Nanobody mutations against a Planctomycetota plasmid stabilization system protein

The target is a plasmid stabilization system protein from Planctomycetota.

Target sequence: MARVRYSQLASSDLYENSEFIARDKPEAAYRWVEKIESACRTLATNPEMGQRRISKNHGPCRSFSCGSYVIFFRALDDGVEIVRIVRGERDLDNV

Starting nanobody, with each chain numbered sequentially: QVQLQESGGGLVQPGGSLRLSCAASGFVLSVHNMSWVRQAPGEGREWVSGIGGLSGSTDYADSVKGRFTIARDNVKNTLYLLMDSLKSDDTAVYYCAKISNEGSIRDIGAFSSWGQGTQVTVSS

All structures and outcomes here are computed, with nothing measured in a lab.

The first design, S30T in CDR1, comes out about level in the prediction with the start, which remains the template, meaning the best design so far. Serine and threonine both rest against target Tyr15, so the extra methyl group appears to add little.

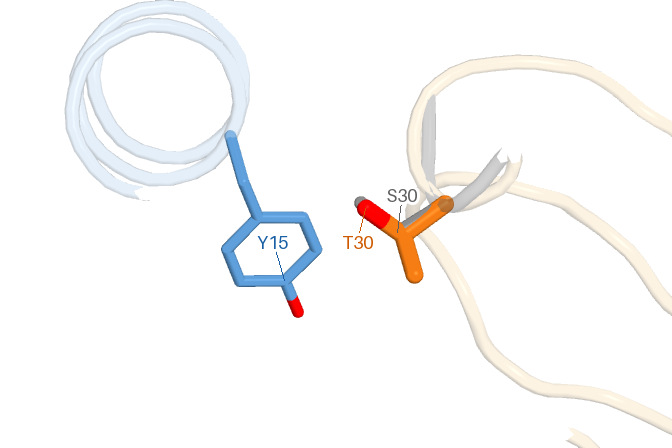
S30T beside target Tyr15, with the old side chain in gray, the new one in orange and target residues in blue. Throughout, dashed lines are the polar contacts of just the one model drawn; the description keeps to bonds found in a majority of the models.

G53A, in CDR2, comes out ahead and becomes the template. The glycine only grazes target Tyr15, and the alanine has no consistent contact. Next door, however, binder Leu54 gains a backbone hydrogen bond to target Tyr15 and a contact with target Glu19. Alanine is less flexible than glycine and may steady the loop.

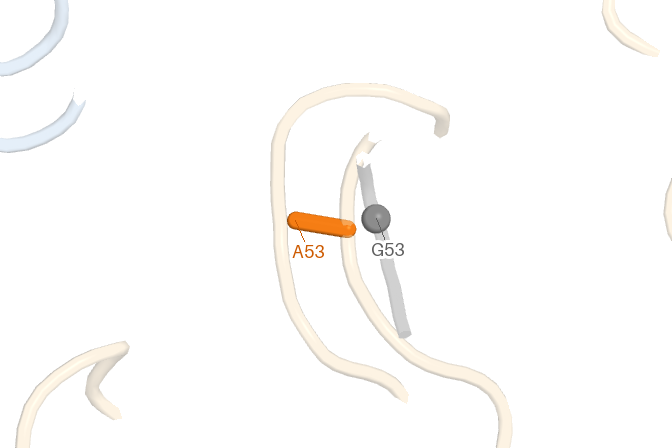
G53A, with no target residue near enough to draw.

With G26L in CDR1, the design falls behind. The leucine trades glycine's faint contacts with target Val4 and Tyr6 for packing against target Arg3. That contact may not repay the loss of glycine's backbone freedom.

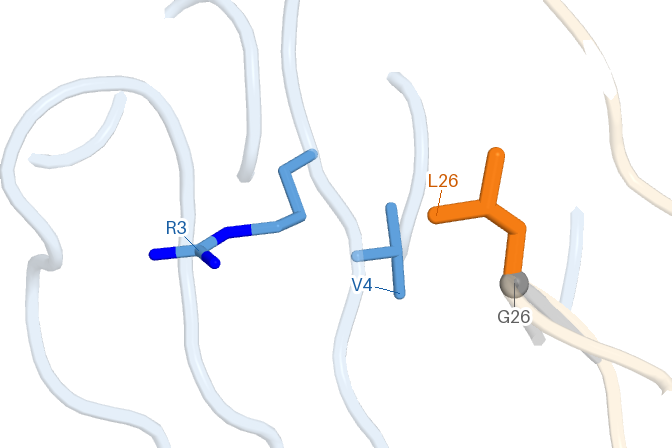
G26L with target Arg3 and Val4.

F27I+S30L, both in CDR1, lands far behind. In the template, binder Phe27 skims target Tyr6 and Glu37, while binder Ser30 lies against target Tyr15. The mutant cannot be placed reliably on the target, and neither mutation can be singled out.

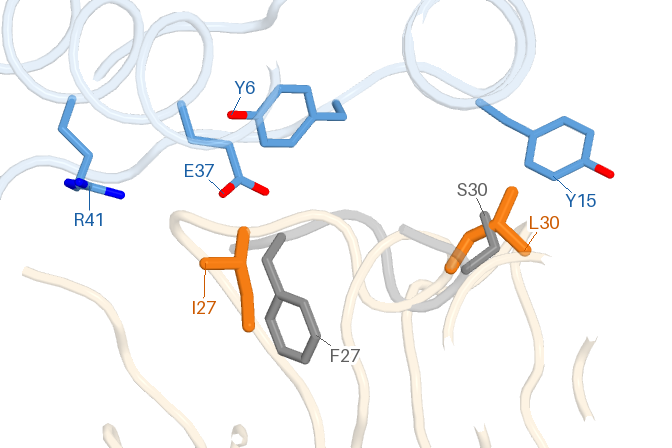
F27I+S30L with target Tyr6, Tyr15, Glu37 and Arg41.

The CDR1 pair G26L+H32T also comes out far behind. The nanobody sits differently, with its Leu26 just reaching target Ala22 and its Thr32 against target Tyr15. The hydrogen bond from binder His32 to target Glu37 is gone, which may be why this fares worse than G26L alone.

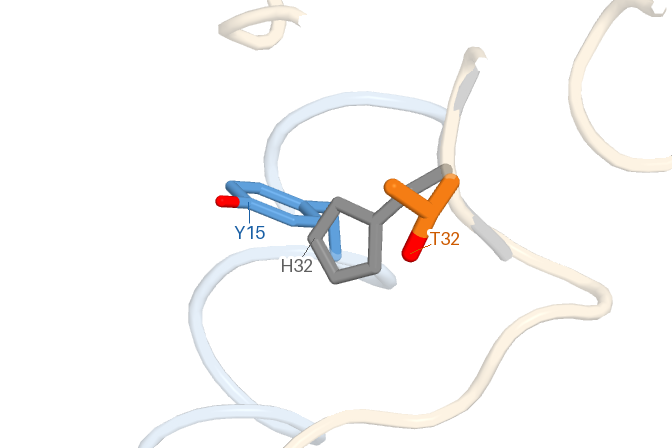
H32T near target Tyr15, with the old binder laid onto the new pose.

L54F in CDR2 moves ahead in the prediction and is carried forward. The leucine lies against target Tyr15, Ser18 and Glu19. Phenylalanine gives up the Tyr15 packing but keeps the backbone hydrogen bond, and it spans target Ser18, Glu19, Ala22, Ala29, Tyr30 and Val33. The broad ring seems to fill this partly nonpolar helical surface better. Binder Asn33 also gains a hydrogen bond to target Tyr30.

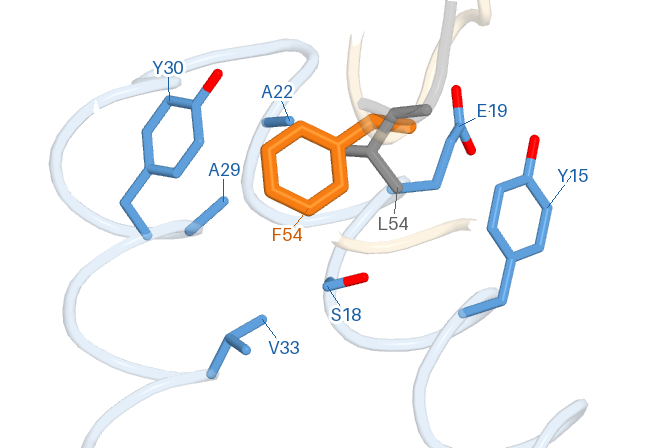
L54F among target Tyr15, Ser18, Glu19, Ala22, Ala29, Tyr30 and Val33.

V31M+N33L, in CDR1, drops far behind, with no dependable placement. Binder Val31 normally nestles against target Leu14, Tyr15 and Val33, and binder Asn33 hydrogen bonds to target Tyr30. Methionine may be too long, and a leucine side chain cannot make that bond, so either could be responsible.

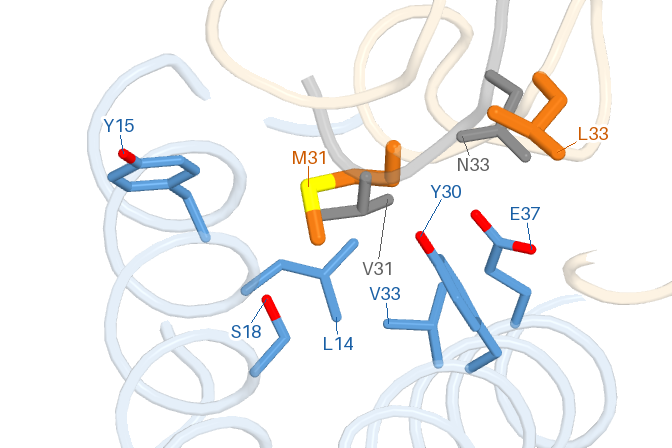
V31M+N33L with target Leu14, Tyr15, Tyr30 and Val33.

F54V+E102R changes CDR2 and CDR3 together and comes out behind. Binder Glu102 sits near the similarly negative target Glu27, and arginine turns that pairing into a salt bridge. Meanwhile, binder Val54 retains only target Glu19 from the ring's contacts and loses the backbone hydrogen bond. Those losses probably outweigh any benefit from the charge.

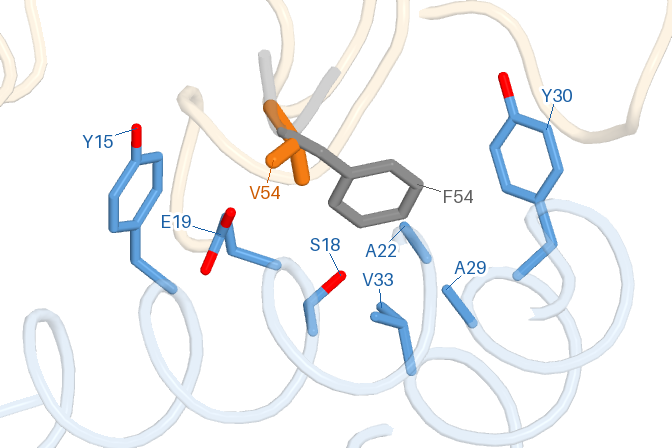
F54V with target Tyr15, Glu19, Ala22, Tyr30 and Val33.

V28F+E102H, in CDR1 and CDR3, trails far behind and yields no trustworthy complex. In the template, binder Val28 fits against target Tyr6, Ser11 and Leu14, where a ring may be too bulky. Replacing binder Glu102, which touches target Tyr30, could also contribute.

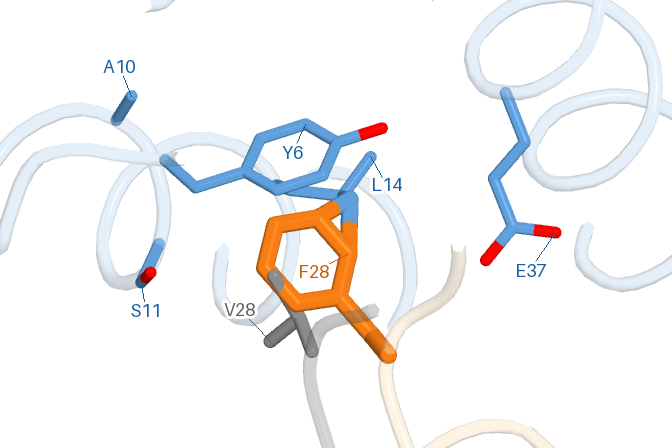
V28F with target Tyr6, Ser11 and Leu14.

F27Y adds just a hydroxyl to CDR1, and the prediction puts it far behind. Both rings only brush target Tyr6 and Glu37, so the local contacts do not explain this. Elsewhere, target Tyr30 loses its hydrogen bond with binder Asn33 and its packing with binder Glu102, suggesting an indirect effect.

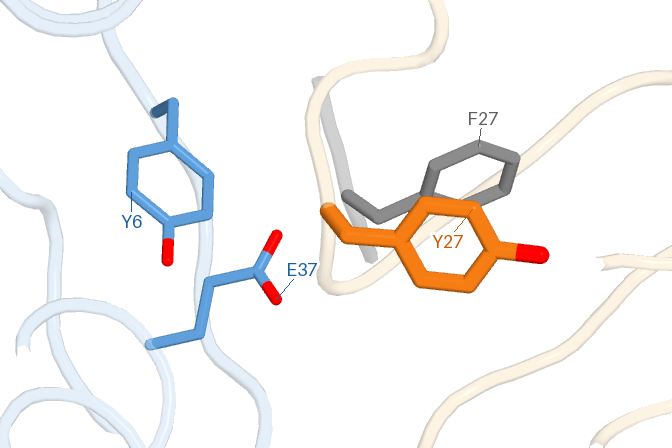
F27Y with target Tyr6 and Glu37.

V28S in CDR1 comes out far behind. Where valine fits against target Tyr6, Ser11 and Leu14, the small polar serine hardly reaches the latter two. Binder Phe54 also loses touch with target Glu19. Taken with the design containing V28F, this suggests a site suited to a compact hydrophobic group.

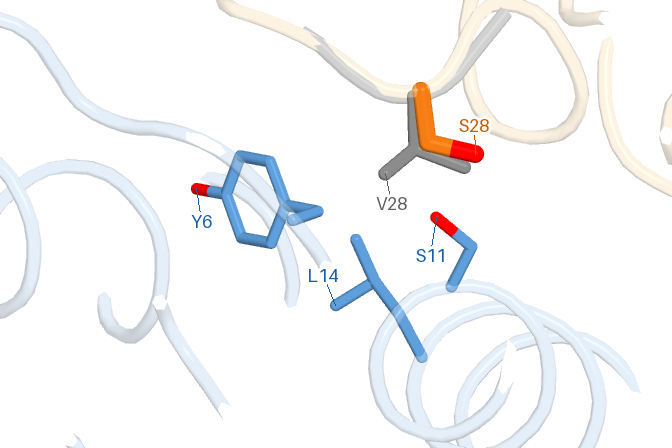
V28S with target Tyr6, Ser11 and Leu14.

V31Y, also in CDR1, leaves the design far behind, without a reliable position on the target. The space that valine occupies against target Leu14, Tyr15 and Val33 probably cannot take a large ring, consistent with the earlier design carrying methionine there.

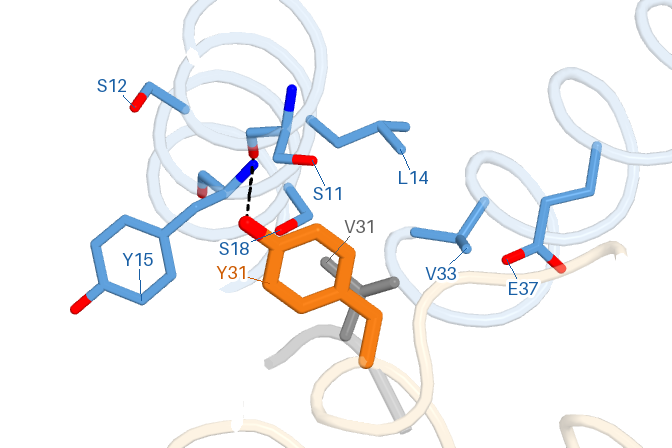
V31Y with target Leu14, Tyr15, Val33 and their neighbors.

The CDR3 pair N101G+E102S comes out ahead and joins the template. Binder Ser102 keeps the packing against target Tyr30 and hydrogen bonds to target Glu27, replacing a likely repulsion between two acids. Binder position 101 stays marginal, with asparagine grazing target Tyr30 and Glu34 and glycine only Tyr30. The serine offers the more obvious explanation, but neither mutation is tested alone.

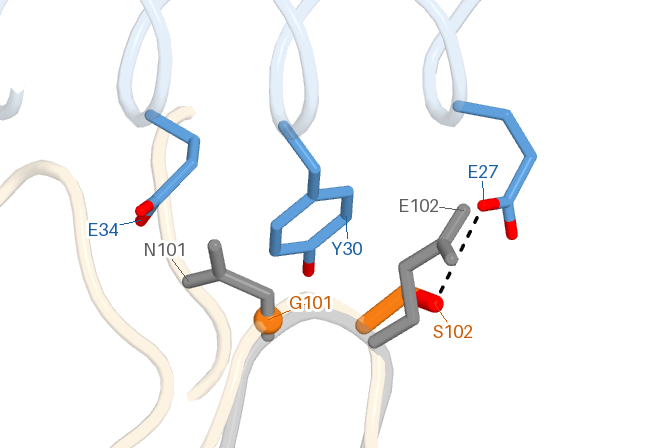
N101G+E102S with target Glu27, Tyr30 and Glu34.

S30L+V31K in CDR1 falls far behind, and the modelled placement is uncertain. Lysine would bring a long, charged side chain to valine's hydrophobic spot at target Leu14, Tyr15 and Val33. Leucine adds bulk beside that same tyrosine and may share the blame.

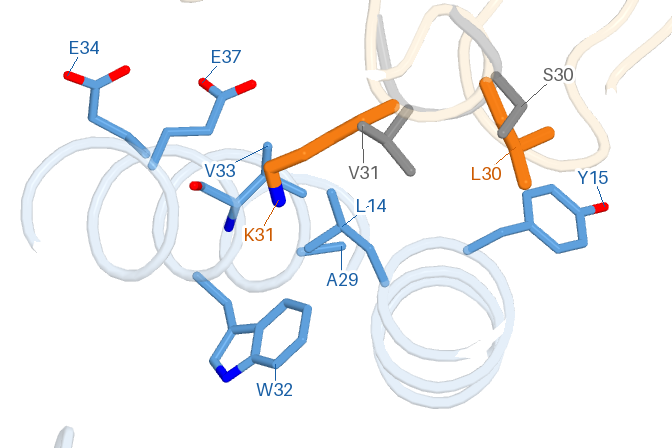
S30L+V31K laid onto the earlier design's pose, near target Leu14, Tyr15 and Val33.

N33Y in CDR1 ends up far behind. Asparagine both touches and hydrogen bonds to target Tyr30, whereas the new tyrosine finds no lasting contact. Binder Phe54 now leans on target Tyr15 but loses its backbone bond there, along with its packing against target Ala29 and Tyr30. The larger residue apparently disturbs CDR2 as well.

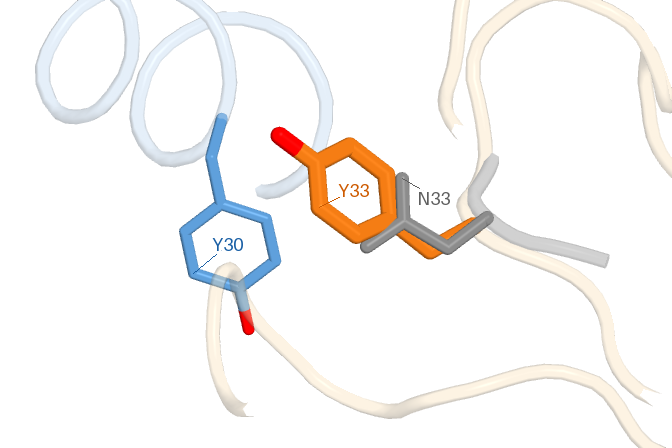
N33Y with target Tyr30.

The prediction places G101F, in CDR3, far behind. The ring lies against target Tyr30 and Glu34, where glycine scarcely reaches Tyr30. Added contact does not explain the drop, though the loop may need a small or flexible residue here.

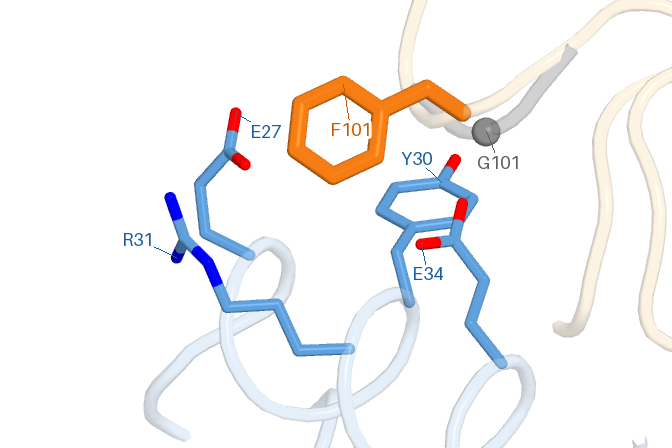
G101F with target Glu27, Tyr30, Arg31 and Glu34.

H32W in CDR1 comes out far behind. Tryptophan keeps a hydrogen bond to target Glu37 and adds packing against target Tyr30, Val33, Glu34 and Glu37. New backbone hydrogen bonds also link binder Gly26 and Val28 to target Arg41 and Glu37, respectively. However, binder Val28 loses target Ser11, and binder Asn33 loses its hold on target Tyr30. The big ring seems to push CDR1 into a less favorable arrangement.

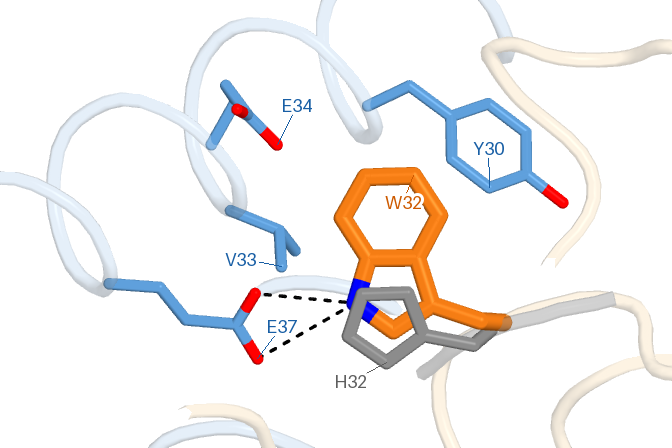
H32W with target Tyr30, Val33, Glu34 and Glu37.

N33H+G101H, in CDR1 and CDR3, is likewise far behind. Both histidines touch target Tyr30, and binder His33 preserves the hydrogen bond to it. Yet binder Ala53 and Ser102, which both contact that tyrosine in the current template, lose it, and the serine's bond to target Glu27 disappears. Crowding is plausible, although the two effects cannot be separated.

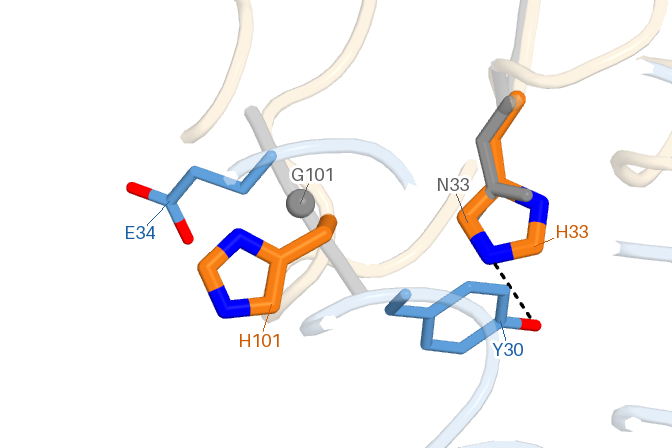
N33H+G101H with target Tyr30 and Glu34.

G101V in CDR3 comes out behind. Valine makes firmer contact with target Tyr30 than glycine does, but binder Ser102 loses its hydrogen bond to target Glu27. The setback is smaller than with phenylalanine, which fits the idea that bulk here is costly.

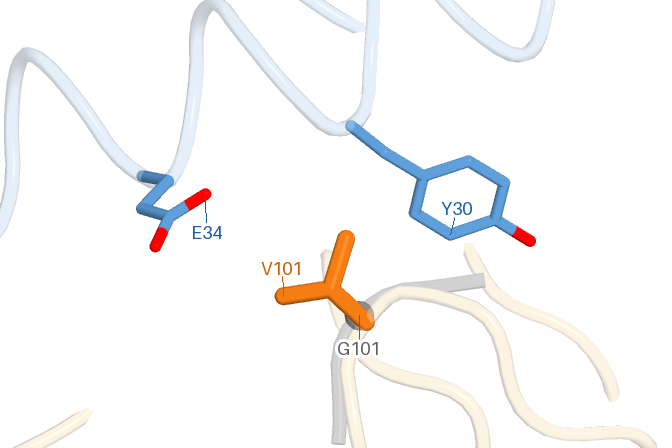
G101V with target Tyr30 and Glu34.

The best design overall carries G53A+L54F+N101G+E102S. It comes out far ahead of the start in the prediction, with a confidently modelled interface.

Its sequence: QVQLQESGGGLVQPGGSLRLSCAASGFVLSVHNMSWVRQAPGEGREWVSGIGAFSGSTDYADSVKGRFTIARDNVKNTLYLLMDSLKSDDTAVYYCAKISGSGSIRDIGAFSSWGQGTQVTVSS

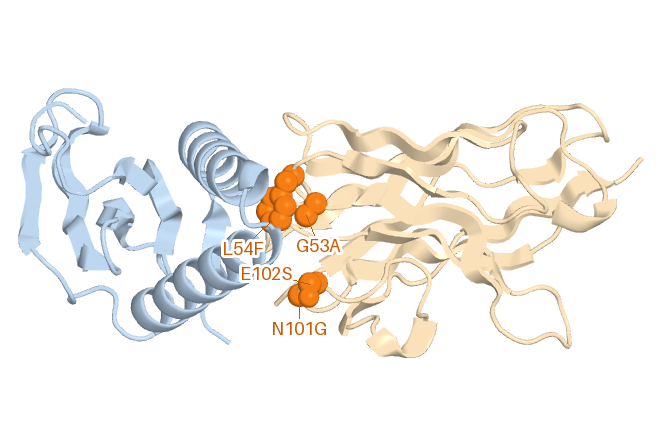
The final complex, with the target in pale blue, the binder in pale orange and side chains that differ from the start as orange spheres.

The predictions favor a binder that meets this mostly helical surface with compact hydrophobic residues in CDR1: Val28 against target Tyr6, Ser11 and Leu14, and Val31 against target Leu14, Tyr15 and Val33. Beside them, binder His32 and Asn33 supply modestly sized hydrogen bonding partners for target Glu37 and Tyr30, while either serine or threonine serves at binder position 30. In CDR2, the preference is for alanine at 53 and a broad aromatic phenylalanine at 54. In CDR3, it is for glycine at 101 together with a small, neutral hydrogen bonding residue at 102, facing target Glu27.

On the binder, the predictions argue against leucine at 26, tyrosine at 27, serine at 28 and smaller side chains at 54, as well as added bulk at 31, 32, 33 or 101. Extra contacts from a bigger residue are no guarantee of better predicted binding, especially when its neighbors lose their hydrogen bonds.